The target is an MPN domain-containing protein from Archaea.

Target sequence: MSWKIKKNVLDSILAFSKSFYPNEFSALLFCDLDTHVIKDIYFLPGTYSNDHSAYLRLDLAPMSLSLVGSIHSHPTGKGKPSLADLNFFSSKDINIITYFPFCLDCYECYNSKGEKISLEIVD

Starting nanobody binder, numbered sequentially like the target: QVQLVESGGGLVQAEGSLRLSCLVSGDDFPFYASGWYRQAPGKQREFVARIGAVGSTEYADSVRGRFTISKDNSKKTLYLQMGSLQPEDTAVYYCRLDADGAYWGQGTQVTVSS

Backbone model:
């Protein structure tokens, strides 16, 4: 099963990751489960992106999308997940690591088991 | 403290067009979902449109195909392009931001004459 990402979403998470450097950028991913397309994000402010948010504000969340993915940036090292990343990935269907210098191909994708998976860019 | 200021309301004839703007004072505007609601006299405030941080959109059935939500992150501005306006669209239109709290603008009046 292959996951897809809208080009504007990929471009945005790379740009957000770059603007947060040297700090980590973190968000959850809004995914269309029928098409397996990542279509938007939910920003996780601050340094608590590794842990659960006690509450999410979802009044303006899209009804047709599901928060089953994650993205965070690596300010050092490439897209290889840490042990903490692997624990976090286990609760998500699709996980993206963007990494410095946040070029167009400076990301890796992982399933819930921490295995690399491909990500197709769509318009 | 985030502030939202709507503009662009007014009187327009049926089948006309208006563009609403909402200027947002917070630097984090690009990262959060935002949207438009409206309230007609004697009615409850109702959802009109929403746009996610990276541009996913959803619309109320009553406006789908006639209204377009958009935003400009560099100008920190949320837009609602309203076309094919009908008298039933007459309402106060409010912008909303879902950041560290729910933030509302003061509203802008839209009146569609027959």
């Amino acid at each position: 099963m292959s996951w897809k990402i809208k080009k504007n979403v990929l471009d945005s998470i790379l740009a957000f990751s770059k603007s947060f450097y040297p700090n980590e950028f973190s968000a959850l991913l809004f995914c269309d489960l029928d098409t397996h397309v990542i279509k938007d994000i939910y920003f996780l402010p601050g340094t608590y992106s590794n842990d659960h948010s006690a509450y999410l504000r979802l009044d303006l969340a899209p009804m047709s999308l599901s928060l089953v993915g994650s993205i965070h940036s690596h300010p050092t090292g490439k897209g290889k997940p840490s042990l903490a990343d692997l624990n976090f990935f286990s609760s998500k269907d699709i996980n993206i690591i963007t990494y410095f210098p946040f070029c167009l191909d400076c990301y890796e994708c992982y399933n819930s088991k921490g295995e690399k998976i491909s990500l197709e860019i769509v318009d | 403290q985030v502030q939202l200021v709507e503009s662009g309301g007014g009187l327009v004839q049926a089948e006309g067009s208006l563009r609403l703007s909402c200027l947002v004072s917070g630097d984090d505007f690009p990262f959060y979902a935002s949207g438009w609601y409206r309230q007609a006299p004697g009615k409850q405030r109702e959802f009109v449109a929403r746009i996610g941080a990276v541009g996913s959109t959803e619309y109320a059935d009553s406006v789908r195909g006639r209204f377009t939500i958009s935003k400009d992150n560099s100008k920190k501005t949320l837009y609602l392009q309203m076309g094919s306006l009908q008298p039933e669209d007459t309402a106060v239109y409010y912008c909303r931001l879902d950041a560290d709290g729910a933030y509302w603008g003061q509203g802008t009046q839209v009146t569609v004459s027959s």

All structures and binding effects here are computed estimates that only experiments could confirm.

Problem: Are Ala53Ile, Val54Ile, Leu97Phe and Gly101Thr likely to make the binder stickier toward the target?

Solution: No, likely far less sticky. In the starting binder's CDR2, Ala53 and Val54 make backbone hydrogen bonds to target Asp40 and rest against target Ile41. The two CDR3 positions hardly reach the target. The candidate cannot be placed reliably, so crowding by the larger isoleucines is only a possible cause. The starting design remains the template, the best design so far, on which the next candidate is built.

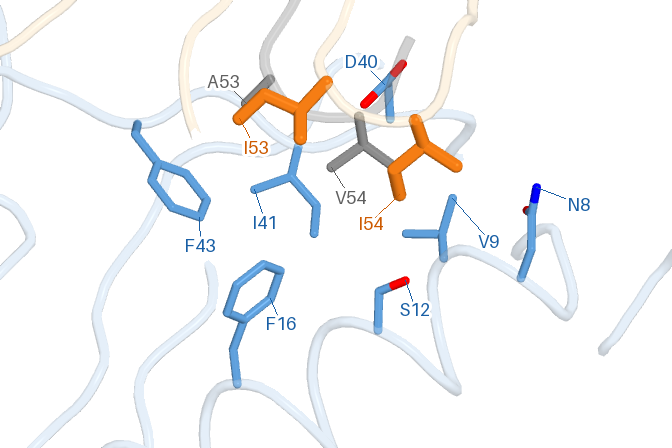
Val54Ile and Ala53Ile near target Asn8, Val9, Asp40 and Ile41, with old side chains gray, new ones orange and target residues blue. Only one of the repeated predictions is pictured each time, with dashes for its possible hydrogen bonds; some don't hold up in repeat predictions, and the text doesn't count them.

Problem: Do Pro30Gln, Phe31Tyr and Val54Ala reduce binding to the target?

Solution: No, they increase predicted binding. In CDR1, Gln30 settles against target Phe16, which proline only grazes. Tyr31 keeps the contacts with target Phe16, Phe20 and Phe43 and adds Phe25, plausibly a good fit of ring against rings. Ala54 gives up target Ser12 and Ile41 but preserves the backbone hydrogen bonds to Asn8 and Asp40. No mutation can be credited alone, and all three enter the template.

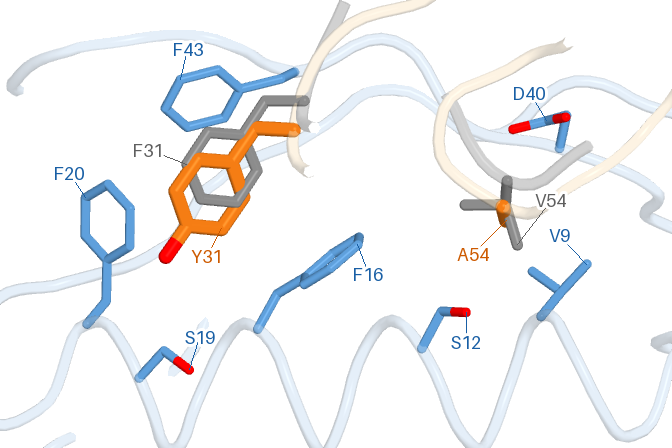
Val54Ala and Phe31Tyr with target Val9, Phe16, Phe20, Asp40 and Phe43.

Problem: What's the likely effect of Gly55Phe, Glu58Asp, Asp98Asn and Ala99Gly?

Solution: Likely a gain in binding. Phe55 keeps glycine's backbone bond to target Asp40, while Asp58 holds target Met63 and adds a hydrogen bond to Ser64. In CDR3, Asn98 retains target Leu60, gains Tyr42 and bonds to the backbone of Phe43. The binder's Gly99 backbone bonds to target Tyr48. The pose shifts, bringing binder Ala33 and Tyr37 onto target Leu60 and taking binder Tyr31 off target Phe25. The added hydrogen bonds may explain the gain, and all four mutations are carried forward.

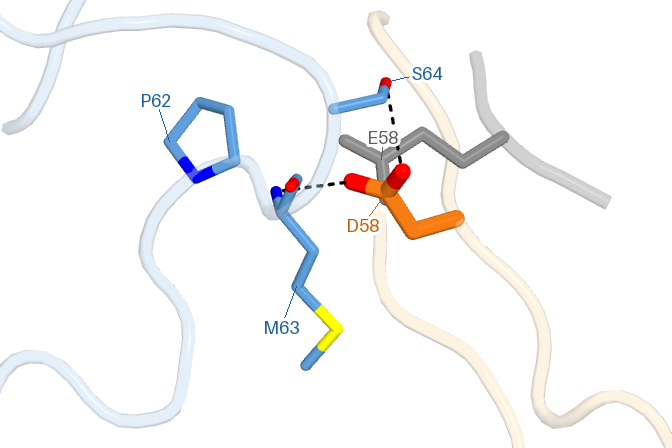
Glu58Asp beside target Pro62, Met63 and Ser64.

Problem: Does the variant with Gly35Arg and Arg96Tyr hold on to the target more tightly?

Solution: Seemingly not; its predicted grip loosens sharply. Binder Arg96 forms a salt bridge with target Asp59 and touches Leu60, and tyrosine does neither. The new Arg35 takes over the bridge, but the binder moves: its Ala33 leaves target Tyr42 and Leu60, and its Phe47 leaves target Met63. A long arginine may not fit where glycine sits. The template stays.

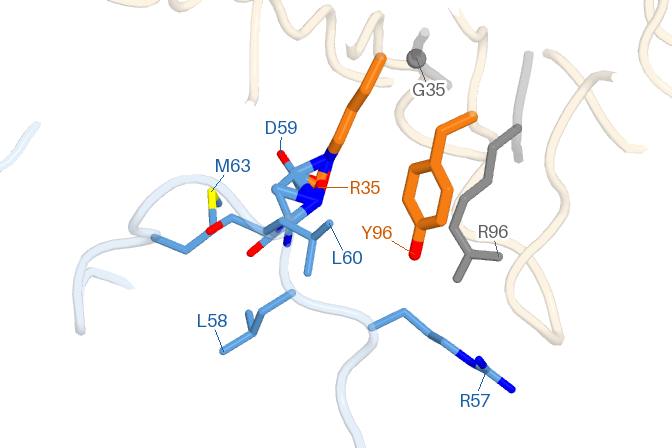
Arg96Tyr and Gly35Arg near target Arg57, Asp59 and Leu60.

Problem: Are Tyr31Gly and Asp58Thr likely to make the binder stickier?

Solution: No, likely much less sticky. Glycine removes the ring that lies against target Phe16, Phe20 and Phe43, and threonine replaces the aspartate bonded to target Met63 and Ser64. No trustworthy complex emerges, and either loss could be responsible. Neither mutation is kept.

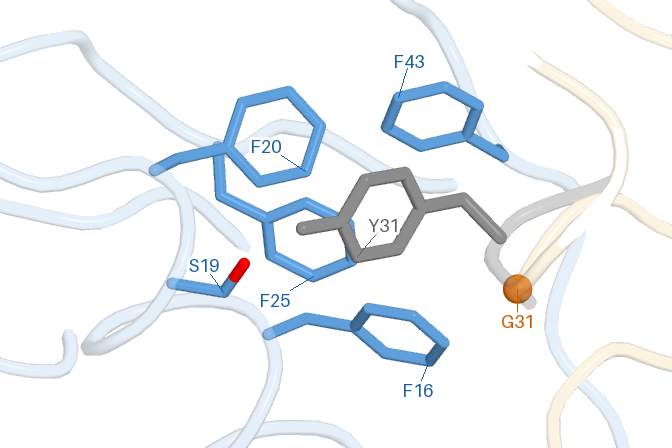
Tyr31Gly facing target Phe16, Phe20 and Phe43.

Problem: Do Tyr31Leu, Asn98Asp and Asp100Val reduce binding?

Solution: Yes, they greatly reduce predicted binding. Leu31 still reaches the same three target phenylalanines, though perhaps less snugly than a flat ring. Asp98 lacks asparagine's hydrogen-bond donor and loses the bond to the target Phe43 backbone, while Val100 leaves target Thr47. As the pose moves, binder Arg50 also loses its bond to the target Leu60 backbone. The damage may be shared, and the template is unchanged.

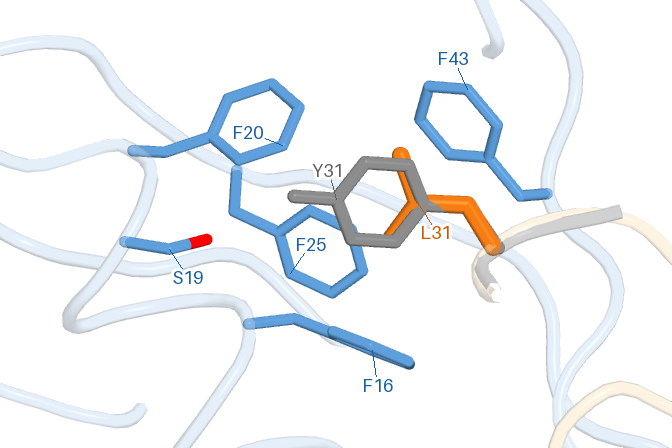
Tyr31Leu beside target Phe16, Phe20 and Phe43.

Problem: What's the likely effect of Tyr31Val and Leu97Gly?

Solution: Likely a large loss in binding, with no dependable pose. Valine is hydrophobic but may be too short to cover the target's phenylalanine cluster as tyrosine does. Binder Leu97 only brushes target Leu60, so any harm from glycine there might come from a floppier CDR3. Both mutations are dropped.

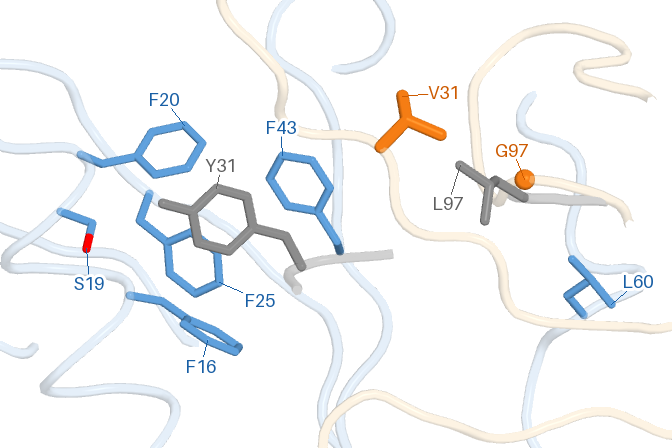
Tyr31Val and Leu97Gly laid onto the template's pose, with target Phe16, Phe20, Phe43 and Leu60.

Problem: Does the variant with Ser34Ala, Arg50Tyr and Arg96Tyr hold on more tightly?

Solution: Seemingly not; its modelled grip loosens. Binder Arg50 donates hydrogen bonds to the backbone of target Leu60 and Ala61. Tyr50 lies against target Ala61, Pro62 and Leu65 but makes neither bond. Tyr96 trades the salt bridge with target Asp59 for a bond to the Leu60 backbone, and binder position 34 has little contact either way. New contacts, such as binder Trp104 on target Leu60, apparently cannot make up for the arginines. The template stands.

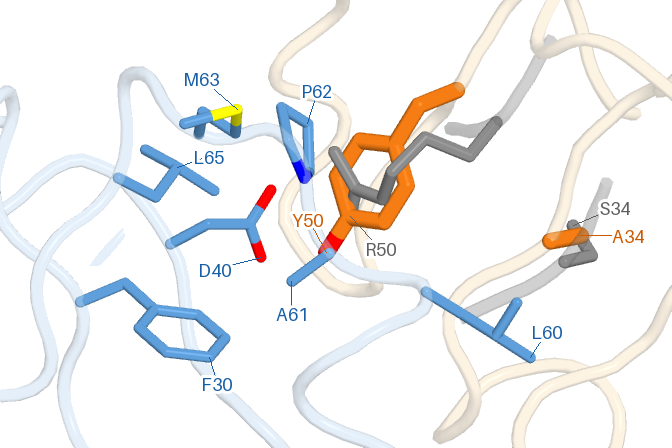
Arg50Tyr and Ser34Ala near target Leu60, Ala61, Pro62 and Leu65.

Problem: Are Tyr31Asn, Ala53Pro, Ser56Leu and Asp100Asn likely to make the binder stickier?

Solution: No, likely far less sticky. Asn31 offers a small polar group to the target's phenylalanines. Binder Ala53 and Ser56 both bond to target Asp40, but proline has no backbone NH and leucine no hydroxyl. Binder Asp100, which touches target Thr47, changes more mildly. Without a reliable complex these explanations remain inferences, and the candidate is set aside.

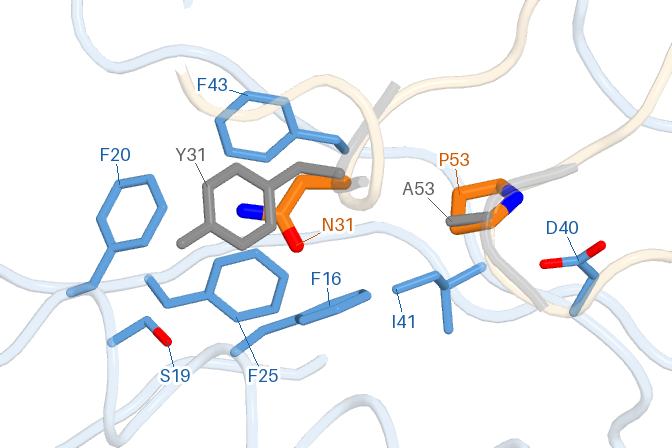
Tyr31Asn and Ala53Pro overlaid on the template's pose, with target Phe16, Phe20, Asp40 and Ile41.

Problem: Do Ala54Gly and Asp100Asn reduce binding?

Solution: Yes, computed binding falls steeply. Gly54 keeps the backbone bonds to target Asn8 and Asp40 but no longer nestles against Asp40, and Asn100 nearly loses target Thr47. The binder shifts, pulling its Ala33 and Tyr37 off target Leu60 and its Phe47 off target Met63. Glycine may loosen CDR2, but the small local changes do not readily explain so large a drop. The template is retained.

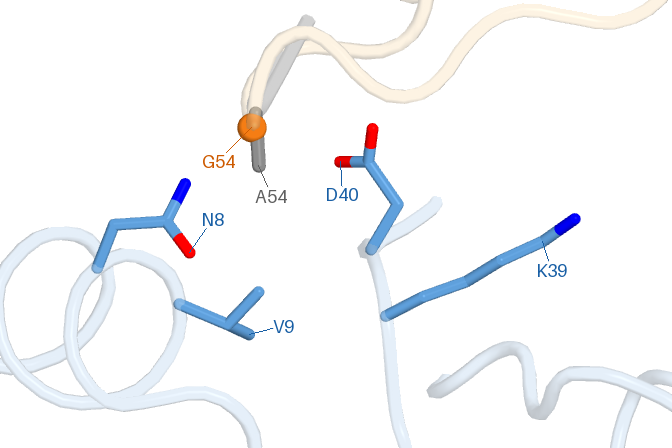
Ala54Gly beside target Asn8, Val9, Lys39 and Asp40.

Problem: What's the likely effect of Tyr31Ser, Ala54Leu, Asp58Tyr and Gly101His?

Solution: Likely a heavy loss in binding. Ser31 loses hold of the target's phenylalanines. Leu54 reaches target Val9 and Ser12 but gives up the backbone bond to Asn8. Tyr58 still touches target Met63 without aspartate's hydrogen bonds, and His101, like glycine, contributes little contact. In this shifted pose, added bulk seems a poor substitute for the lost interactions. Nothing is carried forward.

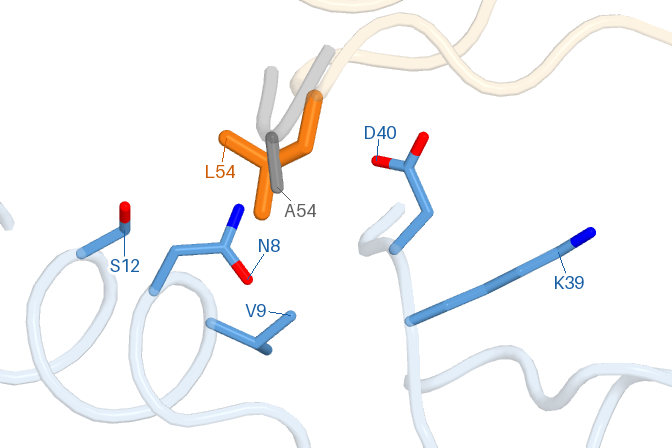
Ala54Leu among target Asn8, Val9, Ser12 and Asp40.

Problem: Does the variant with Tyr31Phe, Asp58Glu and Asp100Val hold on more tightly?

Solution: Seemingly not; its predicted grip is far looser. Two mutations restore starting residues, and both look comfortable: Phe31 meets the same target rings, and Glu58 bonds to target Met63 and Ser64. However, Val100 leaves target Thr47, and binder Ala33 and Phe47 lose their hydrophobic contacts. These changes only partly explain the result. Every candidate so far that replaces Asp100 fares badly, though none changes it alone. The template stays.

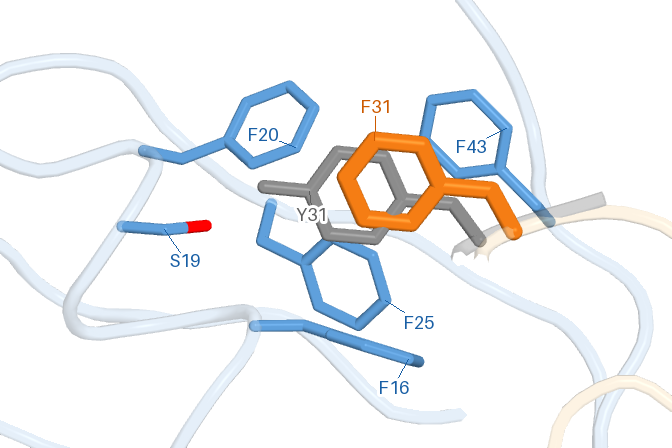
Tyr31Phe facing target Phe16, Phe20, Phe25 and Phe43.

Problem: Are Ser56Lys and Asp58Ser likely to make the binder stickier?

Solution: No, likely much less sticky, and no convincing pose forms. Lysine might seem a natural partner for target Asp40, but it replaces a compact serine that bonds there through both backbone and side chain. Ser58 may also be too short to keep aspartate's bonds to target Met63 and Ser64. Geometry may matter more here than opposite charge. Both mutations are discarded.

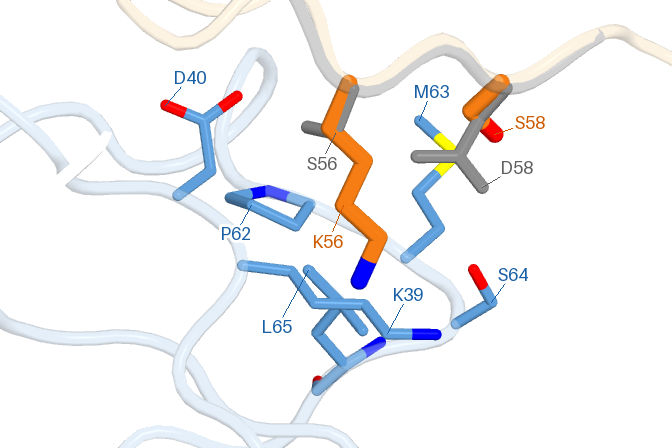
Ser56Lys and Asp58Ser laid onto the template's pose, near target Asp40, Met63 and Ser64.

Problem: Do Tyr31Gly, Asn98Ser and Gly101Asp reduce binding?

Solution: Yes, a severe reduction is predicted. Glycine again strips away the ring facing the target's phenylalanines. Serine replaces the asparagine bonded to target Phe43, and aspartate adds charge where the binder just skims target Tyr48. The new contacts are uncertain, but earlier results make the missing ring the leading suspect. The template is unchanged.

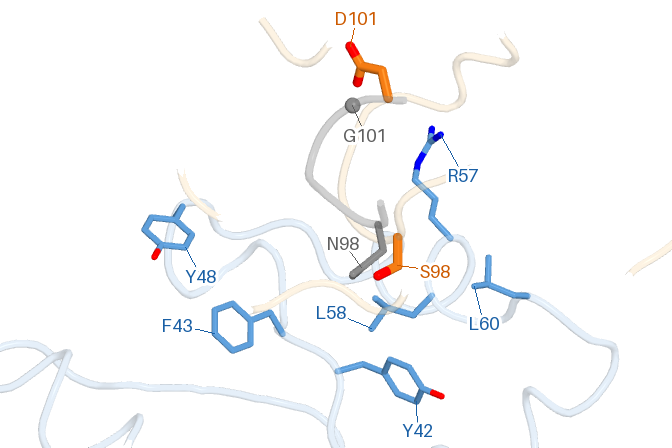
Asn98Ser and Gly101Asp with target Tyr42, Phe43, Tyr48 and Arg57.

Problem: What's the likely effect of Arg50Met, Gly52Asp, Ala53Pro and Leu97Glu?

Solution: Likely a major loss in binding. Methionine cannot supply arginine's bonds to the backbone of target Leu60 and Ala61. Asp52 puts negative charge near target Asp40, Pro53 removes a backbone donor there, and Glu97 adds charge near target Leu60. Any of these could contribute, but there is no credible pose to inspect. None is kept.

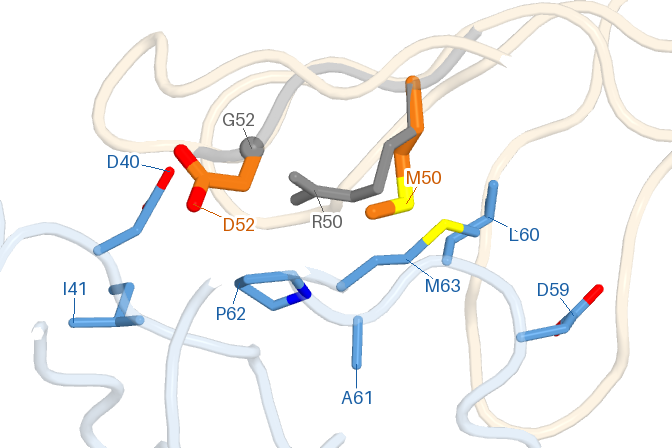
Arg50Met and Gly52Asp overlaid on the template's pose, with target Asp40, Leu60, Ala61 and Pro62.

Problem: Does the variant with Asn98Ser and Gly99Phe hold on more tightly?

Solution: Seemingly yes, by prediction. Ser98 keeps target Tyr42 but loses Leu60 and the bond to Phe43, and binder Arg96 also leaves target Leu60. Phe99 exchanges glycine's backbone bond to target Tyr48 for packing against target Tyr42, Leu44, Pro45 and Tyr48. Covering this hydrophobic patch plausibly outweighs the lost bonds, although neither mutation is tested alone. Both enter the template.

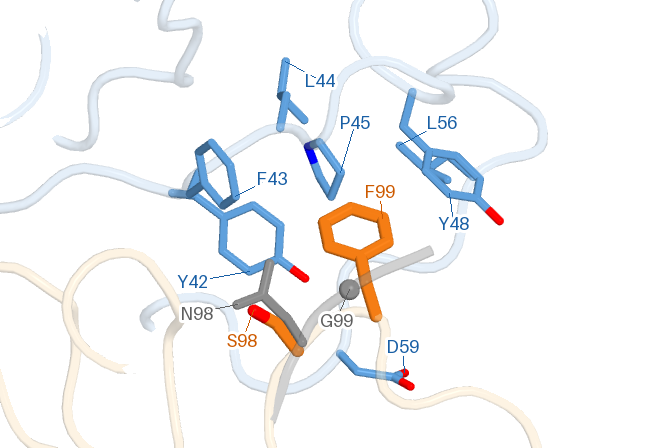
Gly99Phe and Asn98Ser beside target Tyr42, Leu44, Pro45 and Tyr48.

This template is the best design overall, with a confidently modelled interface and far better predicted binding than the start. It carries Pro30Gln, Phe31Tyr, Val54Ala, Gly55Phe, Glu58Asp, Asp98Ser and Ala99Phe.

Final sequence: QVQLVESGGGLVQAEGSLRLSCLVSGDDFQYYASGWYRQAPGKQREFVARIGAAFSTDYADSVRGRFTISKDNSKKTLYLQMGSLQPEDTAVYYCRLSFDGAYWGQGTQVTVSS

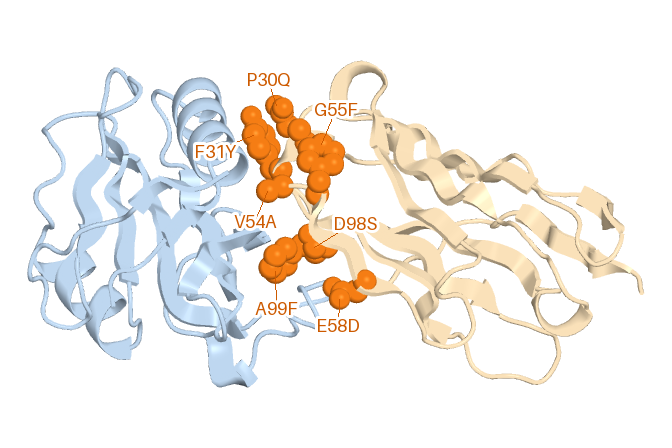
The whole final complex, with the target pale blue, the binder pale orange and side chains that differ from the start as orange spheres.

Because the mutations come in groups, preferences at single positions are inferences. The predictions favor aromatic rings on two hydrophobic patches: binder Tyr31 against target Phe16, Phe20 and Phe43, and binder Phe99, beside a small Ser98, against target Tyr42, Leu44, Pro45 and Tyr48. Around target Asp40, they favor backbone hydrogen bonds from binder positions 53 to 56, with alanines at 53 and 54 and serine at 56. Along the target loop from Leu60 to Ser64, they favor hydrogen bonds from binder Arg50 and Asp58, supported by packing from Ala33, Tyr37 and Phe47.

In the binder, the predictions argue against non-aromatic residues at 31, proline at 53, glycine or bulky residues at 54, long side chains at 56, and combinations that replace Arg50, Arg96, Leu97 or Asp100.